A nanobody on a cyclophilin-like domain: a residue-by-residue walk-through

The target was a cyclophilin-like domain-containing protein from Oscillospiraceae. The site posed a mixed chemical problem. Its strands offered a greasy, aromatic face (Leu39, Tyr45, Tyr47, Tyr70), while the surrounding loops and edges were polar or charged (His40, Arg58, Ser72, Asp73, His86, Thr87). A binder had to fill the first without neglecting the second.

Target sequence: MQTIEIIASGQTFTAALNGSKAAQALAAKLPLTITMQELHGNEKYHYFSDTLPADAQRVGTIRAGDLMLYGSDCLVLFYQTFSTAHTYTPLGSITDPSGLAEALGSDRVQVTFRAAEG

Starting nanobody: QVQLVESGGGLVQPGGSLRLSCAASGFTLRRYLVGWFRQDPGKEREFVAALEPDSDVAAYADSVKGRFTISRDNAKNTLYLQMNNPKPEDTAVYYCARPLLIPLGYSPSDFDYWGQGTQVTVSS

Backbone model:
């Protein structure tokens, strides 16, 4: 487990990455600043140019603050809670997602991911 | 350019089997959600089956679950639908399809690229 910070619109959110190979591969990319695109009013996404070691599974319920990999190259940060039939590789989650939807907004947004204590 | 080309349709007897193929070009099939839909004359397209990207996890419409199997051959960049124990109500034009982005669900409106279709007729 690794603690990271997710920063958007001047607000910092603490997240815990799980121990999966995909989460470790994401951690190796940090610090990472990307422009994330809006989708469906519930998630922001970013396609990497390379792949991460995916291990997709049915997750059932997405919760606000969940960080997932869709397919092998699409980082997804969810900011609403909803049910899904899609599969994802779970990467981790924001501990307290209060204010996350407002910080991410309704359009594309610059998001920084960095190791905690940096 | 993204292309999807279905083949393998035809006449099949109830209780027999048929395998449909969808050759994909212009993209790597395993990297996207891909699915099969079907359409009766005068009706809307309906979901049959889908394969999630980078996994072997499949979703099926209740009407085909246990009888149809979706699969892909990544080396051939080809999607399959194995139709076992077909029934007269499975008679339709079958389409393979792919969304542009992560789809909301498995409705036809969530999919953006479509093949031309292949006719399956199950004799009564």
């Amino acid at each position: 487990m690794q603690t990271i910070e997710i920063i958007a619109s001047g607000q910092t959110f603490t997240a815990a990455l799980n121990g999966s190979k995909a989460a470790q591969a994401l951690a190796a990319k940090l610090p990472l600043t990307i422009t994330m695109q809006e989708l469906h009013g519930n998630e922001k996404y970013h396609y990497f140019s390379d792949t991460l070691p995916a291990d997709a599974q049915r997750v059932g319920t997405i919760r606000a603050g969940d960080l997932m990999l869709y397919g092998s190259d699409c980082l997804v940060l969810f900011y609403q809670t909803f049910s899904t039939a899609h599969t994802y590789t779970p990467l981790g989650s924001i501990t307290d997602p209060s204010g996350l939807a407002e910080a991410l907004g309704s359009d594309r947004v610059q998001v920084t991911f960095r190791a905690a204590e940096g | 350019q993204v292309q999807l080309v279905e083949s393998g349709g035809g006449l099949v007897q109830p209780g027999g089997s048929l395998r449909l193929s969808c050759a994909a070009s212009g993209f790597t099939l395993r990297r996207y959600l891909v699915g099969w839909f079907r359409q009766d004359p005068g009706k809307e397209r309906e979901f049959v089956a889908a394969l999630e990207p980078d996994s072997d996890v499949a979703a099926y419409a209740d009407s085909v679950k246990g009888r149809f199997t979706i699969s892909r051959d990544n080396a051939k960049n080809t999607l399959y639908l194995q139709m076992n124990n077909p029934k007269p109500e499975d008679t339709a034009v079958y389409y393979c399809a792919r969304p542009l982005l992560i789809p909301l669900g498995y409705s036809p409106s969530d999919f953006d690229y479509w093949g031309q279709g292949t006719q399956v007729t199950v004799s009564s």

Residues are numbered sequentially along each chain shown. In the starting model, the nanobody's CDR1 supplied Arg31, which formed a salt bridge with target Asp73. CDR2 lay along the loops around Arg58, Ser72 and Thr87, and CDR3 covered the strand face and His86. Structures and outcomes alike were computed; nothing here was measured in the laboratory. Each variant was compared with the template, the best design so far, and replaced it only if predicted to be better.

Variant 1. Two mutations were made together: proline 53 to phenylalanine in CDR2 and proline 103 to serine in CDR3. Pro53 had sat against target Tyr70 and Gly71; Pro103 had touched His86 and hydrogen-bonded to it through its backbone. The pair was predicted to destabilize the complex severely. Neither new side chain could be placed reliably, so the contacts do not show which mutation was responsible.

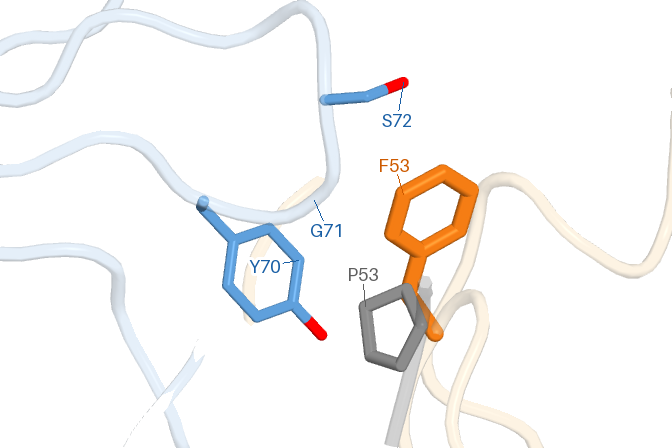
The mutation proline 53 to phenylalanine, old side chain in gray and new one in orange, near target Tyr70, Gly71 and Ser72 in blue. The close-ups each come from a single predicted structure, whose polar contacts are dashed; the discussion ignores those that don't recur across predictions.

Variant 2. Serine 55 to isoleucine and valine 57 to glutamine were combined, both in CDR2. Ser55 had made only slight contact with target Ala56 and Thr87, while Val57 had rested on Arg58 and Thr87. The double mutant ranked worse in the predictions. Ile55 now pressed on Thr87 and Gln57 on Arg58, but the binder's Glu52 lost its packing on Thr87. Crowding by the bulkier isoleucine is a possible reason.

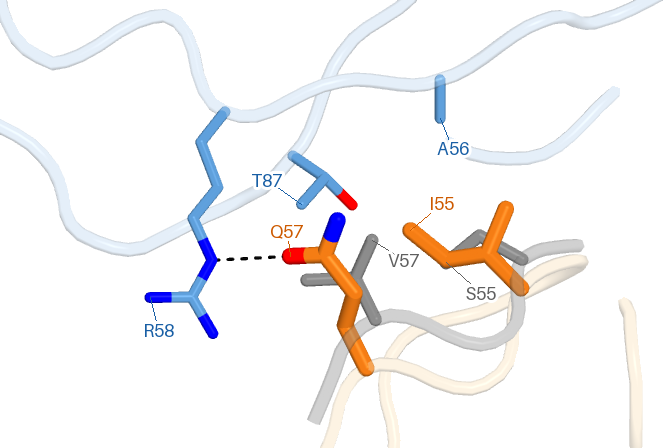
Serine 55 to isoleucine and valine 57 to glutamine, with target Ala56, Arg58 and Thr87.

Variant 3. Here valine 57 to glutamine was tested alone, again replacing a side chain that packed on target Arg58 and Thr87. The complex was computed to be about as favorable as the template. Gln57 hydrogen-bonded to Arg58 and kept its contact with Thr87, so a polar contact probably made up for the lost greasy one. The setback in variant 2 therefore needed Ile55, alone or in combination.

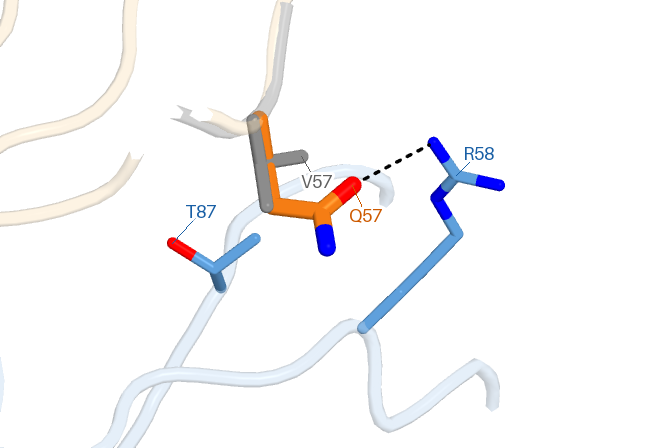
Valine 57 to glutamine, beside target Arg58 and Thr87.

Variant 4. The mutation was glutamate 52 to histidine, in CDR2. Glu52 had hydrogen-bonded through its side chain to target His86 and to the backbone of Thr87, and had packed on both residues. With histidine there, the design was expected to be a weaker binder. The new side chain had no dependable position. Loss of the negative charge beside His86 may have contributed.

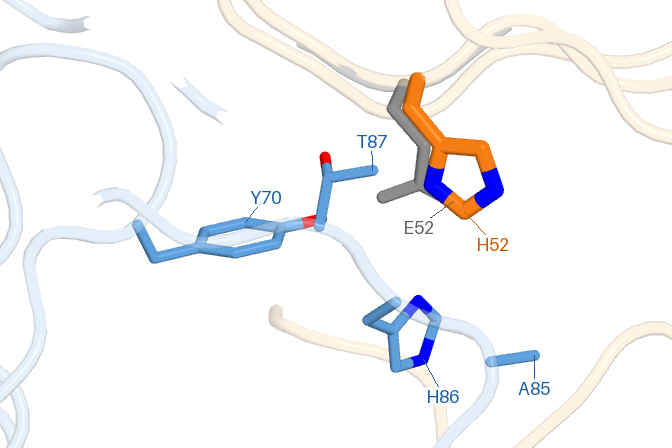
Glutamate 52 to histidine, with target Tyr70, Ala85, His86 and Thr87.

Variant 5. Proline 53 was revisited, this time as proline 53 to asparagine. The proline lay against target Tyr70 and Gly71. Predicted binding was essentially unchanged. Asn53 still packed on Tyr70, and in CDR3 Ile102 reached Tyr88 while the backbone of Gly105 hydrogen-bonded to His86. The retained Tyr70 contact probably helped this small polar residue to be tolerated.

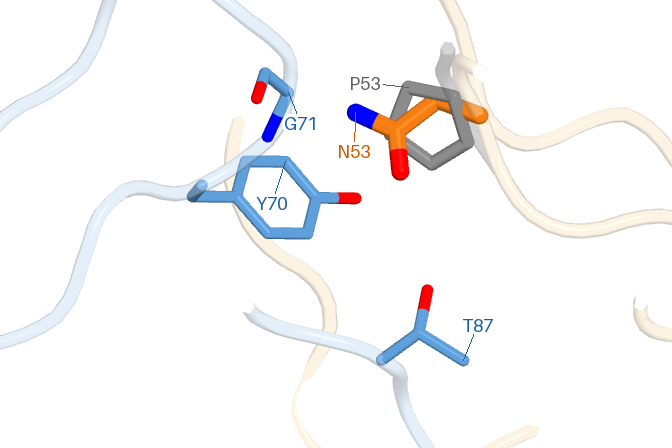
Proline 53 to asparagine, near target Tyr70, Gly71 and Thr87.

Variant 6. Valine 57 to alanine trimmed the CDR2 side chain that had packed on target Arg58 and Thr87. The model expected no real change in binding strength. Ala57 only grazed the same two residues, which suggests that Val57's packing contributed little.

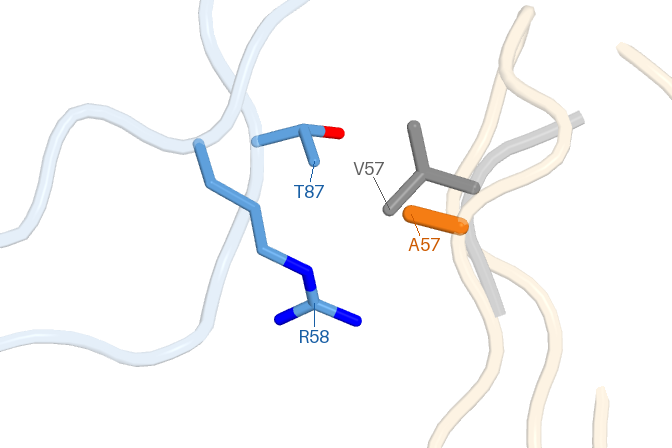
Valine 57 to alanine, with target Arg58 and Thr87.

Variant 7. In CDR3, tyrosine 106 to leucine replaced an aromatic ring that had packed on target Ala85 and His86. This variant ranked level with the template in the predictions. Leu106 kept no steady contact with the target, but Ile102 moved onto His86, which may have offset the loss.

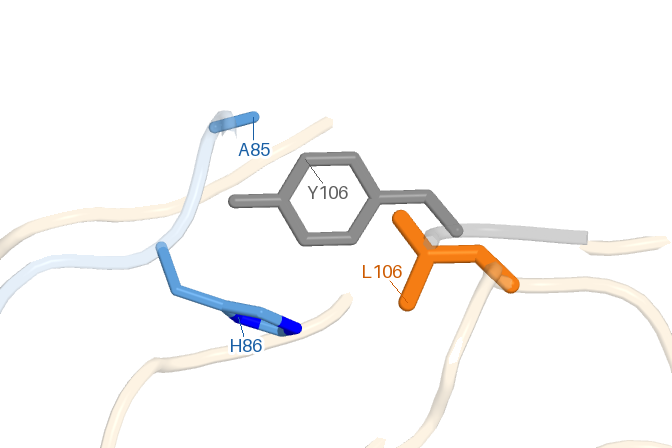
Tyrosine 106 to leucine, near target Ala85 and His86.

Variant 8. Leucine 33 to alanine, in CDR1, was paired with valine 57 to alanine. Leu33 had lightly brushed target Tyr70 and His86; Val57 had packed on Arg58 and Thr87. Together the mutations were predicted to destabilize the complex. Neither alanine was placed with confidence. Because valine 57 to alanine had been neutral alone, the loss of Leu33's bulk is the likelier cause, though a combined effect cannot be excluded.

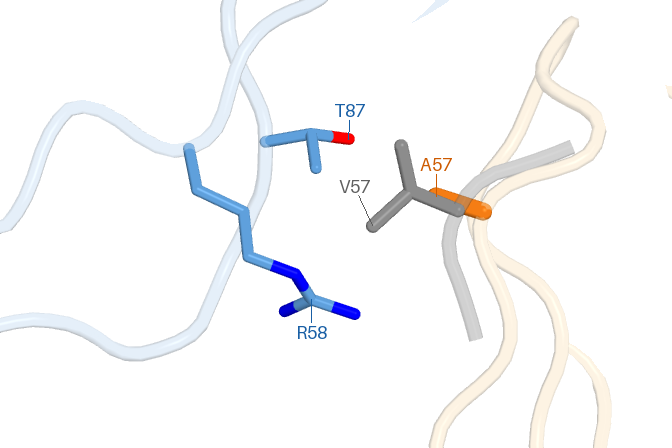
Valine 57 to alanine as it appeared in the double mutant, with target Arg58 and Thr87.

Variant 9. Aspartate 54 to serine changed a CDR2 residue that had packed on target Gly71 and Ser72 and hydrogen-bonded to both the side chain and the backbone of Ser72. The mutation was computed to be favorable, and this design became the template. Ser54 kept only the Gly71 packing, while neighboring Ser55 gained a hydrogen bond to Thr87. Contacts alone do not clearly explain the gain; removing a negative charge near target Asp73 may have helped.

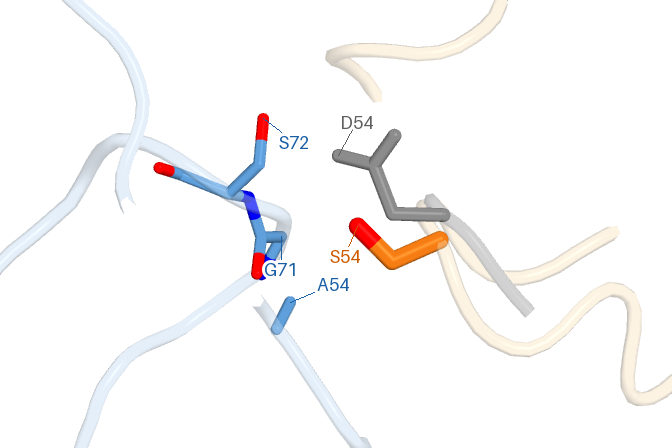
Aspartate 54 to serine, with target Ala54, Gly71 and Ser72.

Variant 10. Leucine 101 to tyrosine placed an aromatic residue in CDR3 where leucine had packed on target Leu39 and Tyr45. No meaningful shift in binding was predicted, so the template stood. Tyr101 packed on the same two residues, consistent with one greasy contact replacing another.

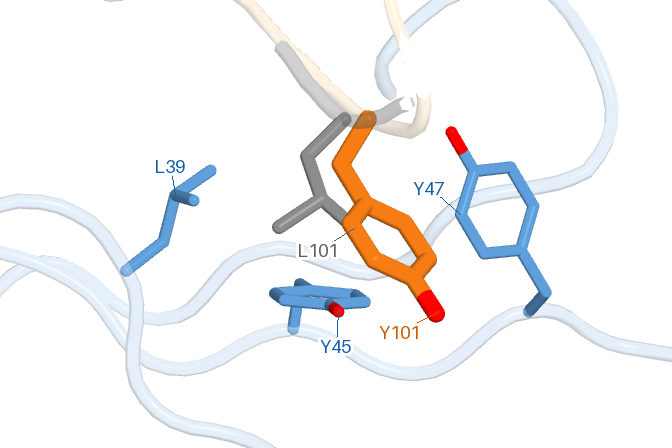
Leucine 101 to tyrosine, near target Leu39, Tyr45 and Tyr47.

Variant 11. Two adjacent CDR3 mutations came together: proline 103 to valine and leucine 104 to tyrosine. Pro103 had packed on target His86 and hydrogen-bonded to it through its backbone; Leu104 had packed on His40. The pair was expected to make a stronger binder and became the template. Val103 kept the backbone hydrogen bond, while Tyr104 packed on His40 and Phe82 and added its own backbone hydrogen bond to His86. The loop also shifted: Leu101 now packed on Tyr47, and Ile102 reached Tyr45 and bonded through its backbone to Tyr47 instead of His40. Broader aromatic contact is a plausible reason, but the credit cannot be divided.

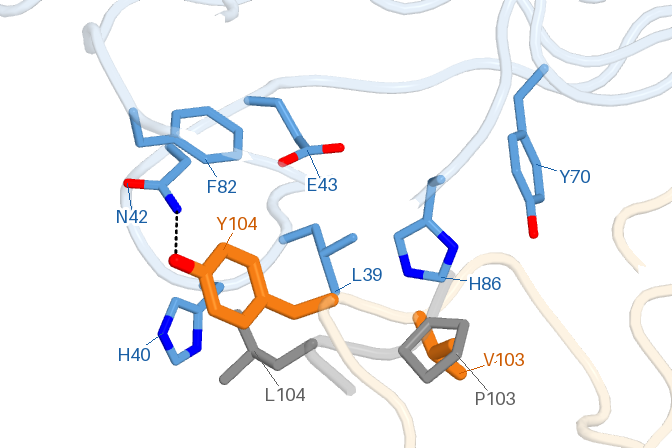
Proline 103 to valine and leucine 104 to tyrosine, with target Leu39, His40, Asn42, Glu43, Tyr70, Phe82 and His86.

Variant 12. Glutamate 52 to proline and proline 53 to leucine were made together in CDR2. Glu52 still held target His86 and the backbone of Thr87 by hydrogen bonds, and Pro53 still packed on Tyr70 and Gly71. In the predictions, this variant ranked far worse than the template. Neither replacement had a trustworthy position. Proline's side chain cannot make glutamate's hydrogen bonds, a likely part of the problem, but the share due to Leu53 is unknown.

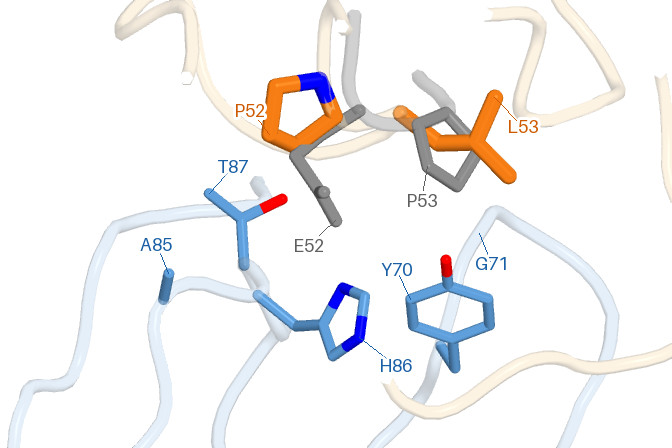
Glutamate 52 to proline and proline 53 to leucine, laid onto the earlier design's pose, with target Tyr70, Gly71, Ala85, His86 and Thr87.

Variant 13. Tyrosine 104 to phenylalanine removed a single hydroxyl group from CDR3. Tyr104 had packed on target His40 and Phe82, with a backbone hydrogen bond to His86. A much weaker binder was predicted. Phe104 kept the Phe82 packing and the backbone bond but lost His40, and Ile102 lost its contact with Cys74. The hydroxyl's polarity probably mattered, although the contacts do not account for so large a drop.

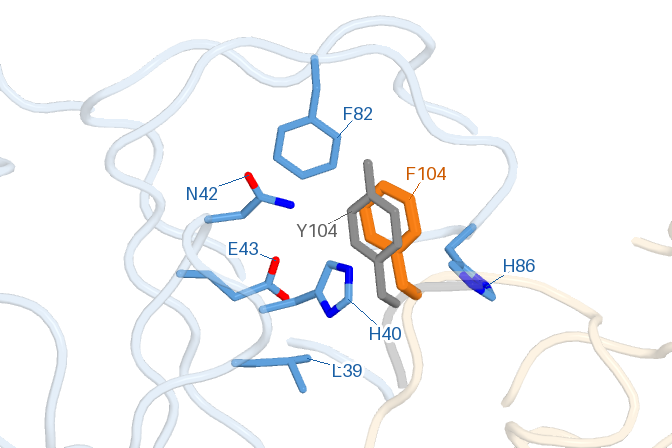
Tyrosine 104 to phenylalanine, near target Leu39, His40, Asn42, Glu43, Phe82 and His86.

Variant 14. Leucine 101 to tyrosine was tried again, now in a template where Leu101 packed on target Tyr47. This time the mutation was predicted to stabilize the complex, and the design became the template. Tyr101 also packed on Tyr47. An aromatic side chain may suit this tyrosine better than leucine did, whereas the same exchange had been neutral against Leu39 and Tyr45.

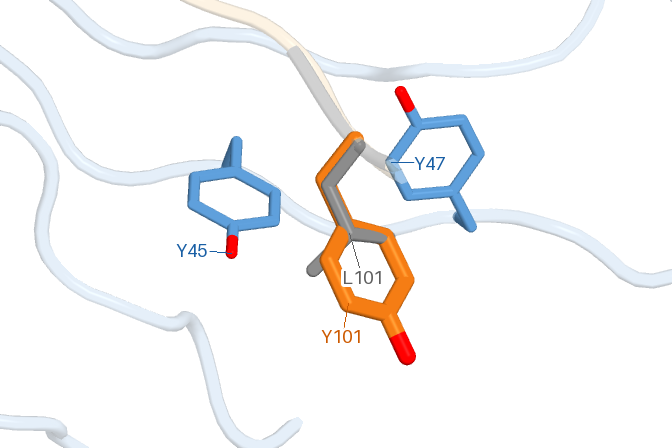
Leucine 101 to tyrosine, with target Tyr45 and Tyr47.

Variant 15. Leucine 33 to methionine altered the CDR1 residue that lightly touched target Tyr70 and His86. The change was computed to be strongly unfavorable. Yet Met33 packed on His86, and the binder's Tyr104 gained a hydrogen bond to Asn42. These added contacts do not explain the result.

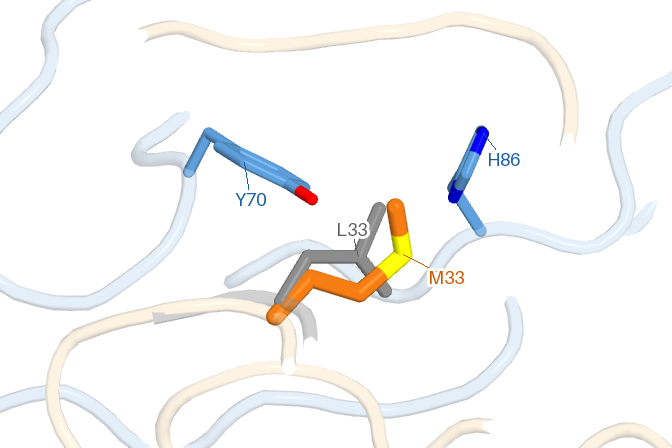
Leucine 33 to methionine, near target Tyr70 and His86.

Variant 16. Isoleucine 102 to proline fell at the center of CDR3's contact with the strands. Ile102 had packed on target Leu39, Tyr45, Tyr70 and Cys74, with a backbone hydrogen bond to Tyr47. The proline variant was expected to bind far more weakly. Pro102 touched Tyr45, Tyr47, Tyr70 and Cys74, but the Leu39 contact and the backbone bond were gone, and Tyr101 moved from Tyr47 to Tyr45. Losing that hydrogen bond is a likely contributor.

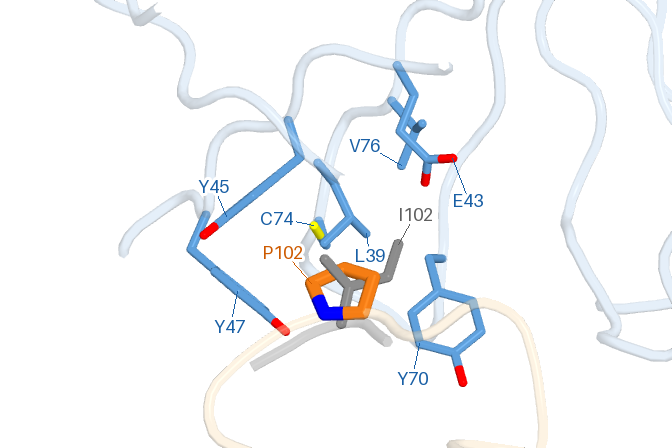
Isoleucine 102 to proline, with target Leu39, Glu43, Tyr45, Tyr47, Tyr70, Cys74 and Val76.

The best design overall was therefore the one from variant 14, carrying serine 54, tyrosine 101, valine 103 and tyrosine 104. It was predicted to be a far stronger binder than the starting nanobody.

Final nanobody: QVQLVESGGGLVQPGGSLRLSCAASGFTLRRYLVGWFRQDPGKEREFVAALEPSSDVAAYADSVKGRFTISRDNAKNTLYLQMNNPKPEDTAVYYCARPLYIVYGYSPSDFDYWGQGTQVTVSS

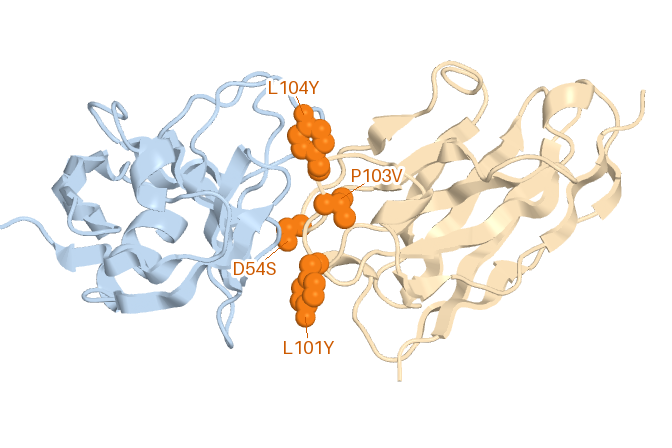
The whole final complex, target in pale blue and nanobody in pale orange, with the side chains that differ from the start shown as orange spheres.

What this target wants from a binder, as far as the predictions go, is a CDR3 that covers the strand face and a CDR2 that keeps polar contacts with the loops. Position 102 favors isoleucine, greasy and able to keep its backbone hydrogen bond to Tyr47; proline is best avoided. Position 104 favors tyrosine, with its hydroxyl, near His40 and Phe82. Tyrosine at 101 helps once the loop brings it to Tyr47. Valine at 103 arrived together with Tyr104, so its own value is unproven.

In CDR2, glutamate 52 should stay, to hydrogen-bond with His86 and Thr87; histidine was unfavorable, and so was proline alongside a second mutation. Serine is preferred to aspartate at 54. Position 53 tolerates asparagine, while phenylalanine and leucine appeared only in poor double mutants. Small or polar residues are acceptable at 57, but isoleucine at 55 is suspect. Leucine 33 looks worth keeping despite its light contact, as methionine was strongly unfavorable and alanine probably so. Tyrosine 106 could be exchanged for leucine without predicted loss in the original template. The salt bridge from Arg31 to Asp73 persisted in the final model but was never tested by mutation, so keeping it is sensible rather than demonstrated.